# Side-chain swaps in a minibinder against an Ecp2 effector domain

The target is an Ecp2 effector protein domain-containing protein from Teratosphaeria.

Target sequence: MGIKTIITAITSMTLSGIASGSPVLAERANTTGFWNTNPNQGEQSCYASDYFKKVDYAVYVGYPWQDFGNSGCGKLQDCIEDAAEADGDWKLSEWGCSSYNGYVEGKVVYITFRASLRGHADGINACLTTAFPSVNGFNCPQY

Starting binder: FGGNKNRWFPLFIFVQMVKREMGMPPIDYDEFEKMSQEEFVEYLKKEVYPKLPPEVKEKFLEFAELHGFEEVKKVLEAQ

Co-folded model of the target and the binder:
């Protein structure tokens, strides 16, 4: 059986249950990815909660607020709304986009909104990538 | 939730995330929308925060401090 592959990498990566450290295939390098509400600069996390066929998104981006601001928030909202119209005609609501760090300057952009349909995260992830070109790996869940 | 819904939706989402990870039933958005701020904080104090493991409680308080919910943090800390 020449494939030790199985053994090490594959077996670990095929662990059932995501909560059990399962995203070995993905980036589980930071065990607190979904809990990372204060990412380092250039890092991000996206949480999504599927409830009654809608999806609530919370995105934390390690990016200086002074380089993004209300203008960046508005452009991002427009991008997601345009994507929503183009694919599935779903509705964006409960939009929030701000920065809180309790200190001199905001180092995290915090974006929250509700998508009226499941399964349409591709446009969301594309808009986030465009909005934060120095930040990689946006992977908000599809549901 | 009145006119401050946009300010509080981030906390509502965070609570939903915590509840999902703890295996708790989610809050109905329509019920959240009908709550006053005081009712929502009281709900967190009675039904959510006490049921969390210590490390999750610390994360909750960190979120509250970092994202401008200092009064929520104070209520939860006071027991």
């Amino acid at each position: 059986m020449g494939i030790k592959t199985i053994i090490t990498a594959i077996t670990s990566m095929t662990l059932s249950g995501i909560a059990s450290g399962s995203p070995v295939l993905a980036e589980r390098a930071n065990t607190t990815g979904f809990w990372n509400t204060n990412p380092n600069q250039g890092e991000q996390s996206c949480y999504a909660s599927d409830y009654f066929k809608k999806v609530d998104y919370a995105v934390y981006v390690g990016y200086p607020w002074q380089d993004f601001g209300n203008s960046g928030c508005g452009k991002l909202q427009d991008c997601i709304e345009d994507a929503a119209e183009a694919d599935g005609d779903w509705k964006l609501s409960e939009w929030g986009c701000s920065s809180y760090n309790g200190y001199v300057e905001g180092k995290v952009v915090y974006i929250t909104f509700r998508a009226s349909l499941r399964g349409h995260a591709d446009g969301i992830n594309a808009c986030l990538t465009t909005a934060f070109p120095s930040v990689n790996g946006f992977n908000c869940p599809q549901y | 939730f009145g006119g401050n819904k946009n300010r509080w939706f981030p906390l509502f989402i965070f609570v939903q995330m915590v509840k999902r990870e703890m295996g708790m039933p989610p809050i109905d958005y329509d019920e959240f929308e009908k709550m006053s701020q005081e009712e929502f904080v009281e709900y967190l104090k009675k039904e959510v925060y006490p049921k969390l493991p210590p490390e999750v409680k610390e994360k909750f308080l960190e979120f509250a401090e970092l994202h401008g919910f200092e009064e929520v943090k104070k209520v939860l800390e006071a027991q």

All structures and binding outcomes here are computed predictions, not laboratory measurements.

## 1. Binder positions 13 and 21

This mutant has proline in place of Ile13, which packs against the target's Asp56, and valine in place of Glu21, which lies against its Phe34 and Trp35. Predicted association seems to deteriorate sharply, and no reliable complex emerges. Proline may disrupt the binder's first helix, though valine could share the blame.

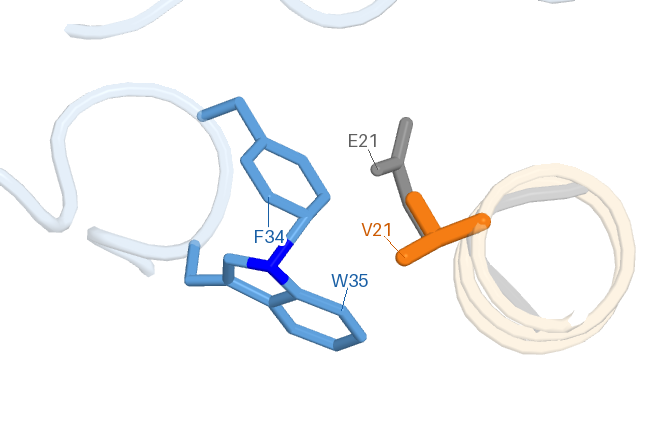
Valine in place of Glu21, overlaid on the earlier pose near target Phe34 and Trp35, with the old side chain gray, the new orange and target residues blue. Throughout, dashed lines are the polar contacts of just the one model drawn; only those that persist from model to model count as bonds in the text.

## 2. Binder positions 6 and 10

Alanine goes in place of both Asn6, which grazes target Glu94, and Pro10, which packs on target Tyr110 and hydrogen-bonds to it through the backbone. The pair is likely neutral for binding. Ala10 keeps the packing but loses the bond, perhaps offset by Ile13 reaching target Thr112.

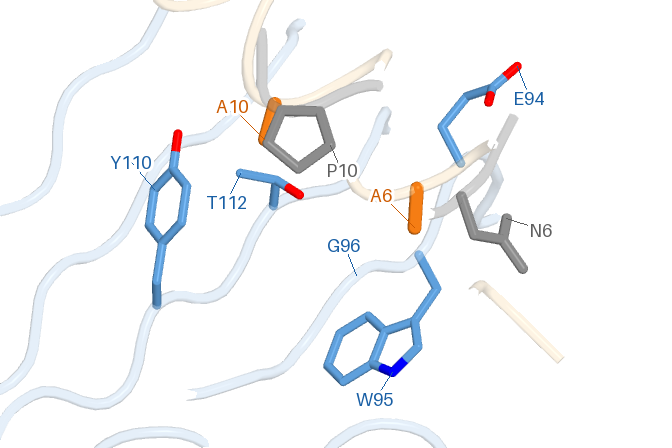
Alanines in place of Asn6 and Pro10, with target Glu94, Trp95, Gly96, Tyr110 and Thr112.

## 3. Binder positions 49 and 63

Phenylalanine goes in place of Tyr49, which has no stable target contact, and tryptophan in place of Phe63, which rests on target Thr37, Tyr60 and Tyr110. Predicted affinity is essentially unaltered. Trp63 stays on Thr37 and hydrogen-bonds to Tyr60, possibly balancing lost aromatic packing.

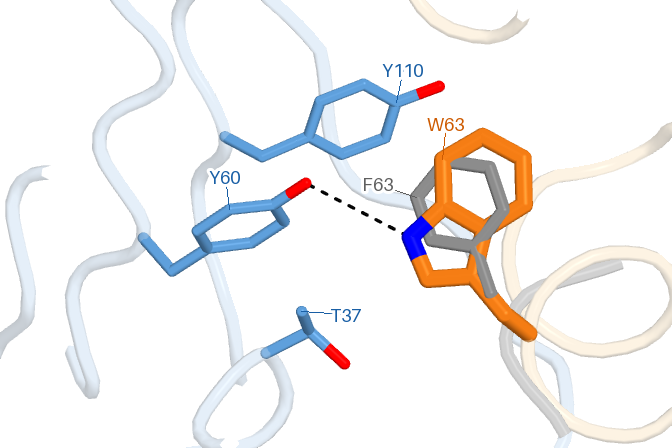
Tryptophan in place of Phe63, with target Thr37, Tyr60 and Tyr110.

## 4. Binder positions 10, 12 and 26

The swaps are alanine in place of Pro10, tyrosine in place of Phe12 and leucine in place of Pro26. The old residues respectively pack on target Tyr110, skim Asp56 and skim Tyr51. The predicted outcome is a large improvement, making this the best design so far.

Leu26 packs against the Tyr51 ring, while Ala10 and Tyr12 touch the target only lightly. The binder shifts, settling Asn6 against target Gly96 and Tyr110, with a hydrogen bond to Ser98. Either region could explain the gain, and no swap is isolated.

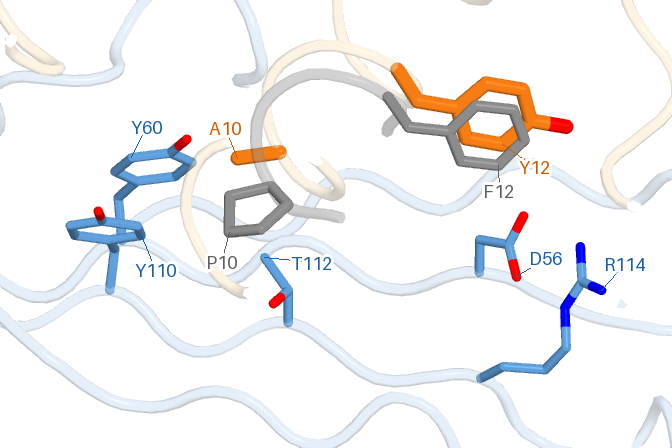
Alanine in place of Pro10 and tyrosine in place of Phe12, with target Asp56, Tyr60, Tyr110, Thr112 and Arg114.

## 5. Binder positions 17 and 64

Leucine goes in place of both Met17, which originally lay against target Phe34, Trp35 and Tyr47, and Ala64, which lacks a lasting contact. Modelled association seems to improve, and both swaps are kept. Leu17 packs on target Ser49, and Glu21 reaches target Ile6. Leu64 remains outside the interface, though it might stabilize its helix.

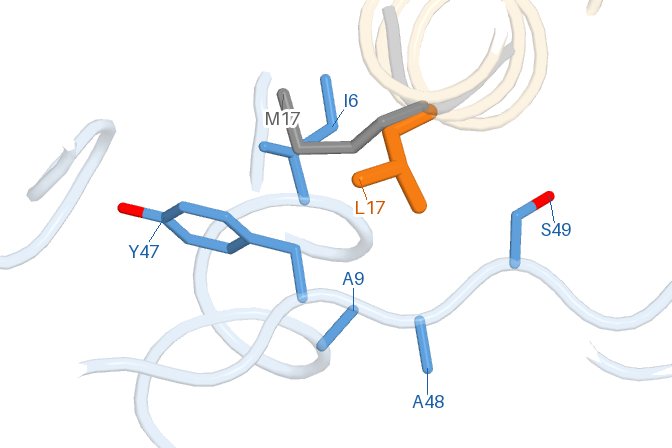
Leucine in place of Met17, with the old binder overlaid on the new pose near target Ile6, Ala9, Tyr47, Ala48 and Ser49.

## 6. Binder positions 17, 27 and 63

This mutant has phenylalanine in place of Leu17, valine in place of Ile27 and leucine in place of Phe63. The old residues respectively meet target Ser49, brush Tyr51 and pack on Thr37. The combination is likely very detrimental to binding, and yields no trustworthy pose. Crowding at 17 or losing the ring at 63 could be responsible.

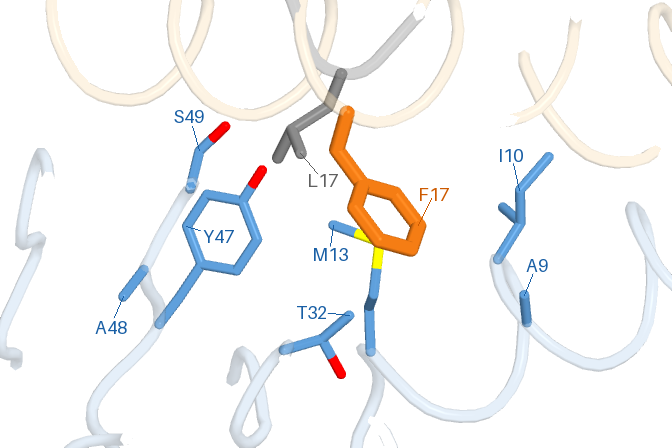
Phenylalanine in place of Leu17, with target residues including Tyr47, Ala48 and Ser49.

## 7. Binder positions 21, 29 and 67

Tyrosine goes in place of Glu21, asparagine in place of Tyr29 and methionine in place of His67. On the target, Glu21 hydrogen-bonds to the Ile6 backbone, Tyr29 to Glu94, and His67 to Tyr60 while packing among Thr37, Tyr100 and Tyr110. Predicted affinity is severely compromised, leaving the binder's placement uncertain. Disturbing several polar contacts at once may be too costly.

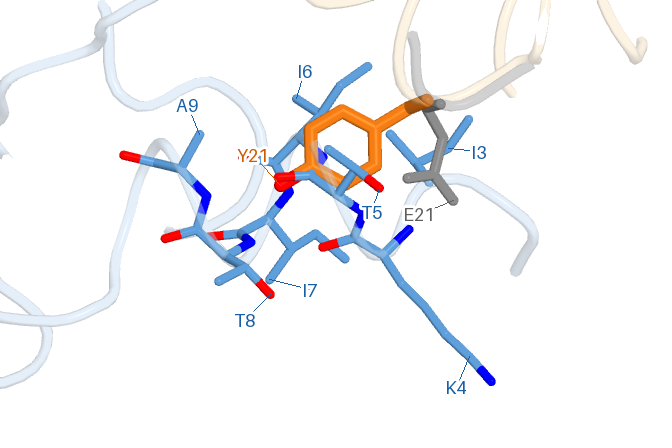
Tyrosine in place of Glu21, overlaid on the earlier pose beside target Ile3 through Ala9.

## 8. Binder positions 2 and 63

Serine goes in place of Gly2, which has no regular target partner, and tryptophan in place of Phe63, on target Thr37. The predicted outcome is a steep decline. Trp63 again bonds to target Tyr60, but the binder moves and Asn6 loses its hold on target Ser98, Tyr110 and Thr112. The larger ring, tolerated earlier, may not fit the current arrangement.

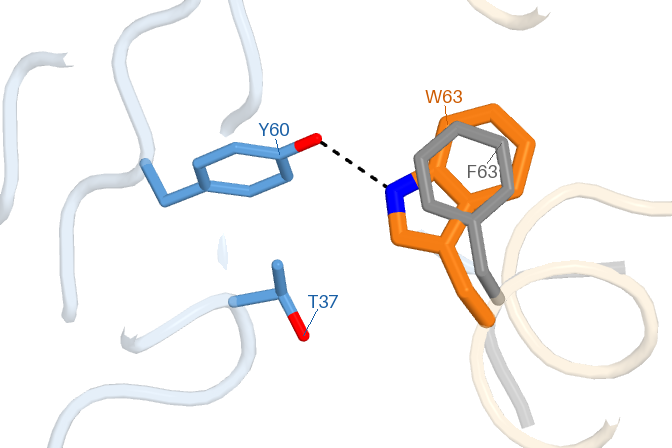
Tryptophan in place of Phe63, with the old binder overlaid on the new pose near target Thr37 and Tyr60.

## 9. Binder positions 2 and 5

Serine in place of the unengaged Gly2 now accompanies arginine in place of Lys5, which forms a salt bridge with target Glu94. Predicted association seems to hold. Neither new residue keeps a target contact, so the bridge looks dispensable. Tolerance of Ser2 also points to Trp63 as the previous mutant's problem.

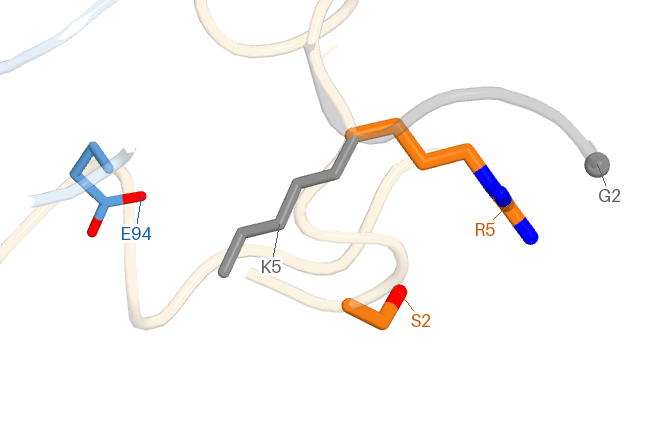
Serine in place of Gly2 and arginine in place of Lys5, with target Glu94.

## 10. Binder position 40

The only swap is lysine in place of Phe40, a third-helix residue outside the interface. It is likely beneficial for binding, and joins the best design so far. Lys40 also stays clear of the target, while the pose shifts and Tyr29 leaves target Arg114. These contacts do not explain the gain.

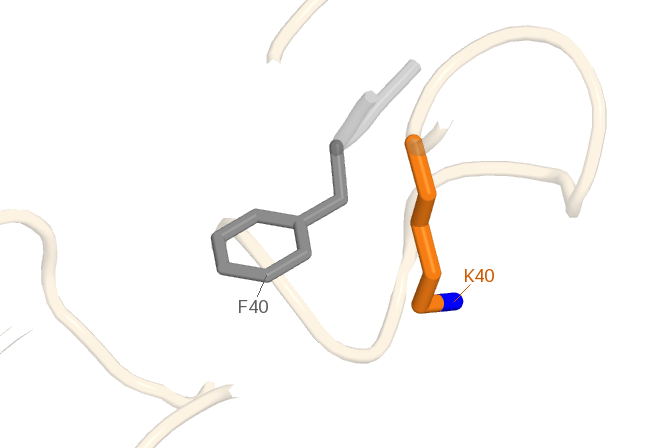
Lysine in place of Phe40, with no target residue near enough to draw.

## 11. Binder positions 14 and 29

Glutamine goes in place of Phe14, which lies on target Trp35, and serine in place of Tyr29, which packs and hydrogen-bonds with target Glu94. Predicted affinity is compromised. Gln14 still meets Trp35, while Ser29 bonds to target Arg114 instead. A polar amide may suit the tryptophan ring poorly, or the Glu94 contact may be missed.

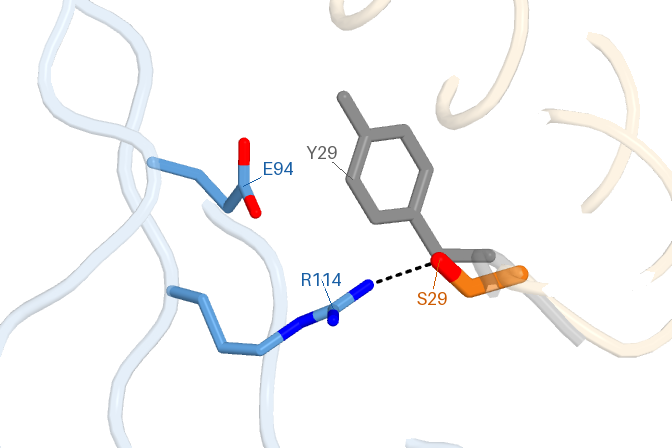
Serine in place of Tyr29, with target Glu94 and Arg114.

## 12. Binder position 66

Aspartate goes in place of Leu66, which nestles against target Tyr100 and Val104. The predicted outcome is a decline. Asp66 trades that packing for a backbone hydrogen bond with Tyr100, and Phe63 leaves target Thr37. A short, charged side chain probably covers this nonpolar patch poorly.

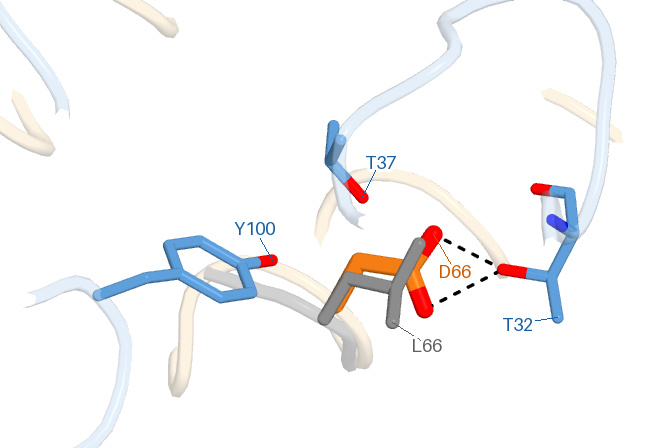
Aspartate in place of Leu66, with the old binder overlaid on the new pose near target Thr32, Thr37 and Tyr100.

## 13. Binder position 16

Asparagine goes in place of Gln16, which lightly touches target Ser49 and Tyr51. Modelled association seems to hold. The shorter amide still grazes Ser49, suggesting that little depends on its length.

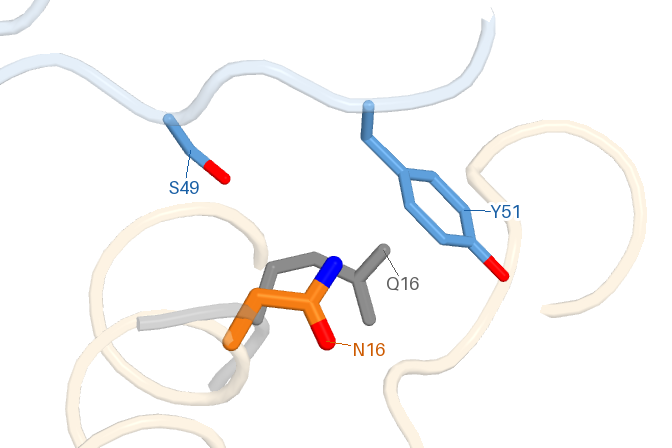
Asparagine in place of Gln16, with target Ser49 and Tyr51.

## 14. Binder positions 14, 18 and 27

This mutant has isoleucine in place of Phe14, methionine in place of Val18 and tyrosine in place of Ile27. The first two sit on target Trp35, and the third skims Tyr51. The set is likely neutral for binding. Those contacts persist, and Asp28 gains a salt bridge with target Arg114. Trp35 apparently accepts varied nonpolar partners.

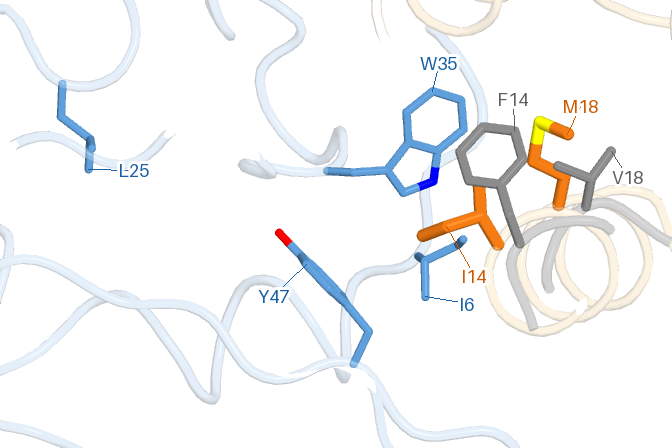
Isoleucine in place of Phe14 and methionine in place of Val18, with target Ile6, Leu25, Trp35 and Tyr47.

## 15. Binder positions 9, 27 and 29

Methionine goes in place of Phe9, tryptophan in place of Ile27 and arginine in place of Tyr29. On the target, Phe9 covers Asp56, Glu94, Thr112 and Phe113, Ile27 brushes Tyr51, and Tyr29 bonds to Glu94. Predicted affinity is compromised.

Met9 loses Glu94 and Phe113, and Trp27 makes no lasting contact. Arg29 forms a salt bridge with Asp56 but approaches the target's positive Arg114. Reduced packing and charge repulsion may both contribute.

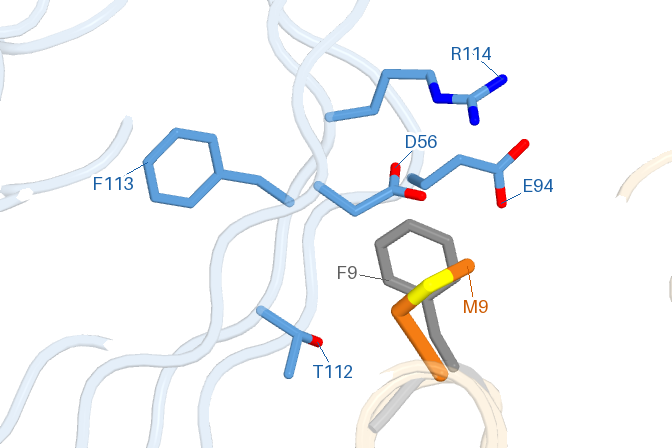
Methionine in place of Phe9, with target Asp56, Glu94, Thr112, Phe113 and Arg114.

## 16. Binder positions 26 and 63

Phenylalanine goes in place of Leu26, on target Tyr51, and lysine in place of Phe63, on target Thr37. The predicted outcome is a large decline. Phe26 keeps Tyr51, but Lys63 moves to target Trp35, and Asn6 loses target Ser98 and Tyr110. As in mutant 8, changing Phe63 may unseat the loop carrying Asn6.

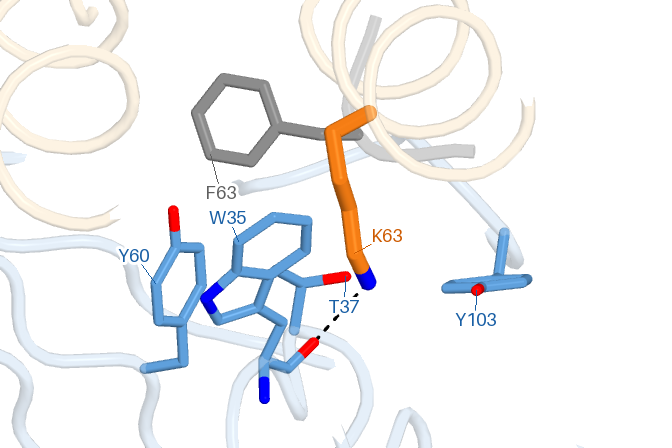
Lysine in place of Phe63, with target Trp35, Thr37, Tyr60 and Tyr103.

## 17. Binder position 21

Glutamine goes in place of Glu21, now only just touching target Ile6 and Leu25. Predicted association seems to hold. Gln21 has no persistent target contact, so the negative charge appears unnecessary.

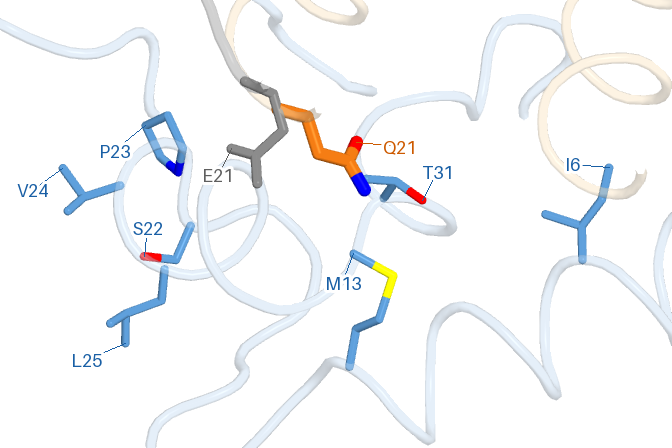
Glutamine in place of Glu21, with target residues including Ile6 and Leu25.

## 18. Binder positions 3 and 59

Asparagine goes in place of Gly3 and glutamine in place of Lys59, neither of which currently holds a target contact. The pair is likely beneficial for binding, and is kept.

Gln59 packs on target Phe34 and hydrogen-bonds to the Trp35 backbone, while Asn3 grazes target Ser98, Ser99 and Asn101. Asn4 gains a bond to target Tyr110, and Asn6 to the Gly96 and Tyr110 backbones. Amides can both donate and accept hydrogen bonds, which plausibly suits these sites, though the swaps' contributions cannot be separated.

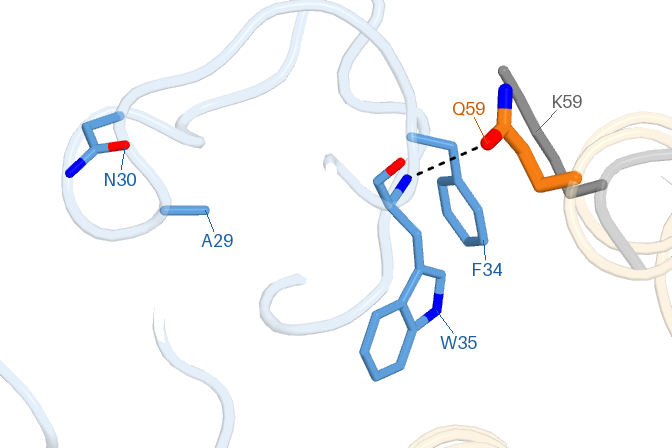
Glutamine in place of Lys59, with target Ala29, Asn30, Phe34 and Trp35.

## What the predictions favor

Mutant 18 is the best overall, with a confidently modelled interface and far better predicted binding than the start. It carries Asn3, Ala10, Tyr12, Leu17, Leu26, Lys40, Gln59 and Leu64.

Final binder: FGNNKNRWFALYIFVQLVKREMGMPLIDYDEFEKMSQEEKVEYLKKEVYPKLPPEVKEQFLEFLELHGFEEVKKVLEAQ

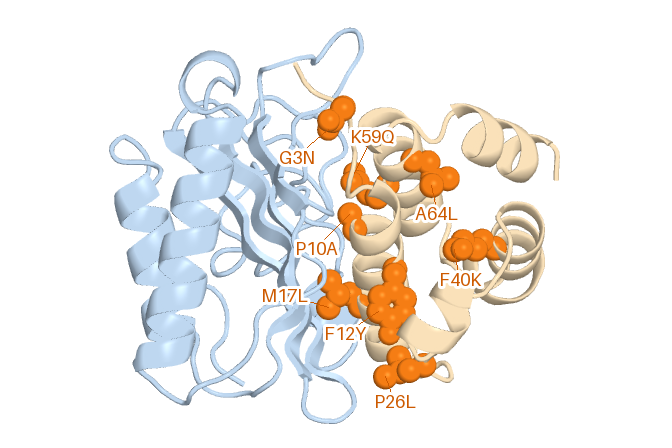
The final complex, with the target pale blue, the binder pale orange and side chains that differ from the start as orange spheres.

The predictions favor nonpolar packing along the binder's first helix: Phe9 and Ile13 over target Asp56 and Thr112, a hydrophobic residue at 14 on Trp35, and Leu17 against Trp35, Tyr47 and Ser49. Further along, Leu26 covers target Tyr51 and Tyr29 meets Glu94.

In the fourth helix, they favor Phe63 on target Thr37, Leu66 on Tyr100 and Val104, and His67 among Tyr60, Tyr100 and Tyr110. Amides supply hydrogen bonds, from Asn4 and Asn6 around target Ser98 and Tyr110, and from Gln59 to the Trp35 backbone.

The clearest thing to avoid is aspartate at 66. Mutants with several swaps also caution, less directly, against proline in the first helix, replacing Phe63 or Tyr29, a polar residue at 14, and positive charge beside target Arg114.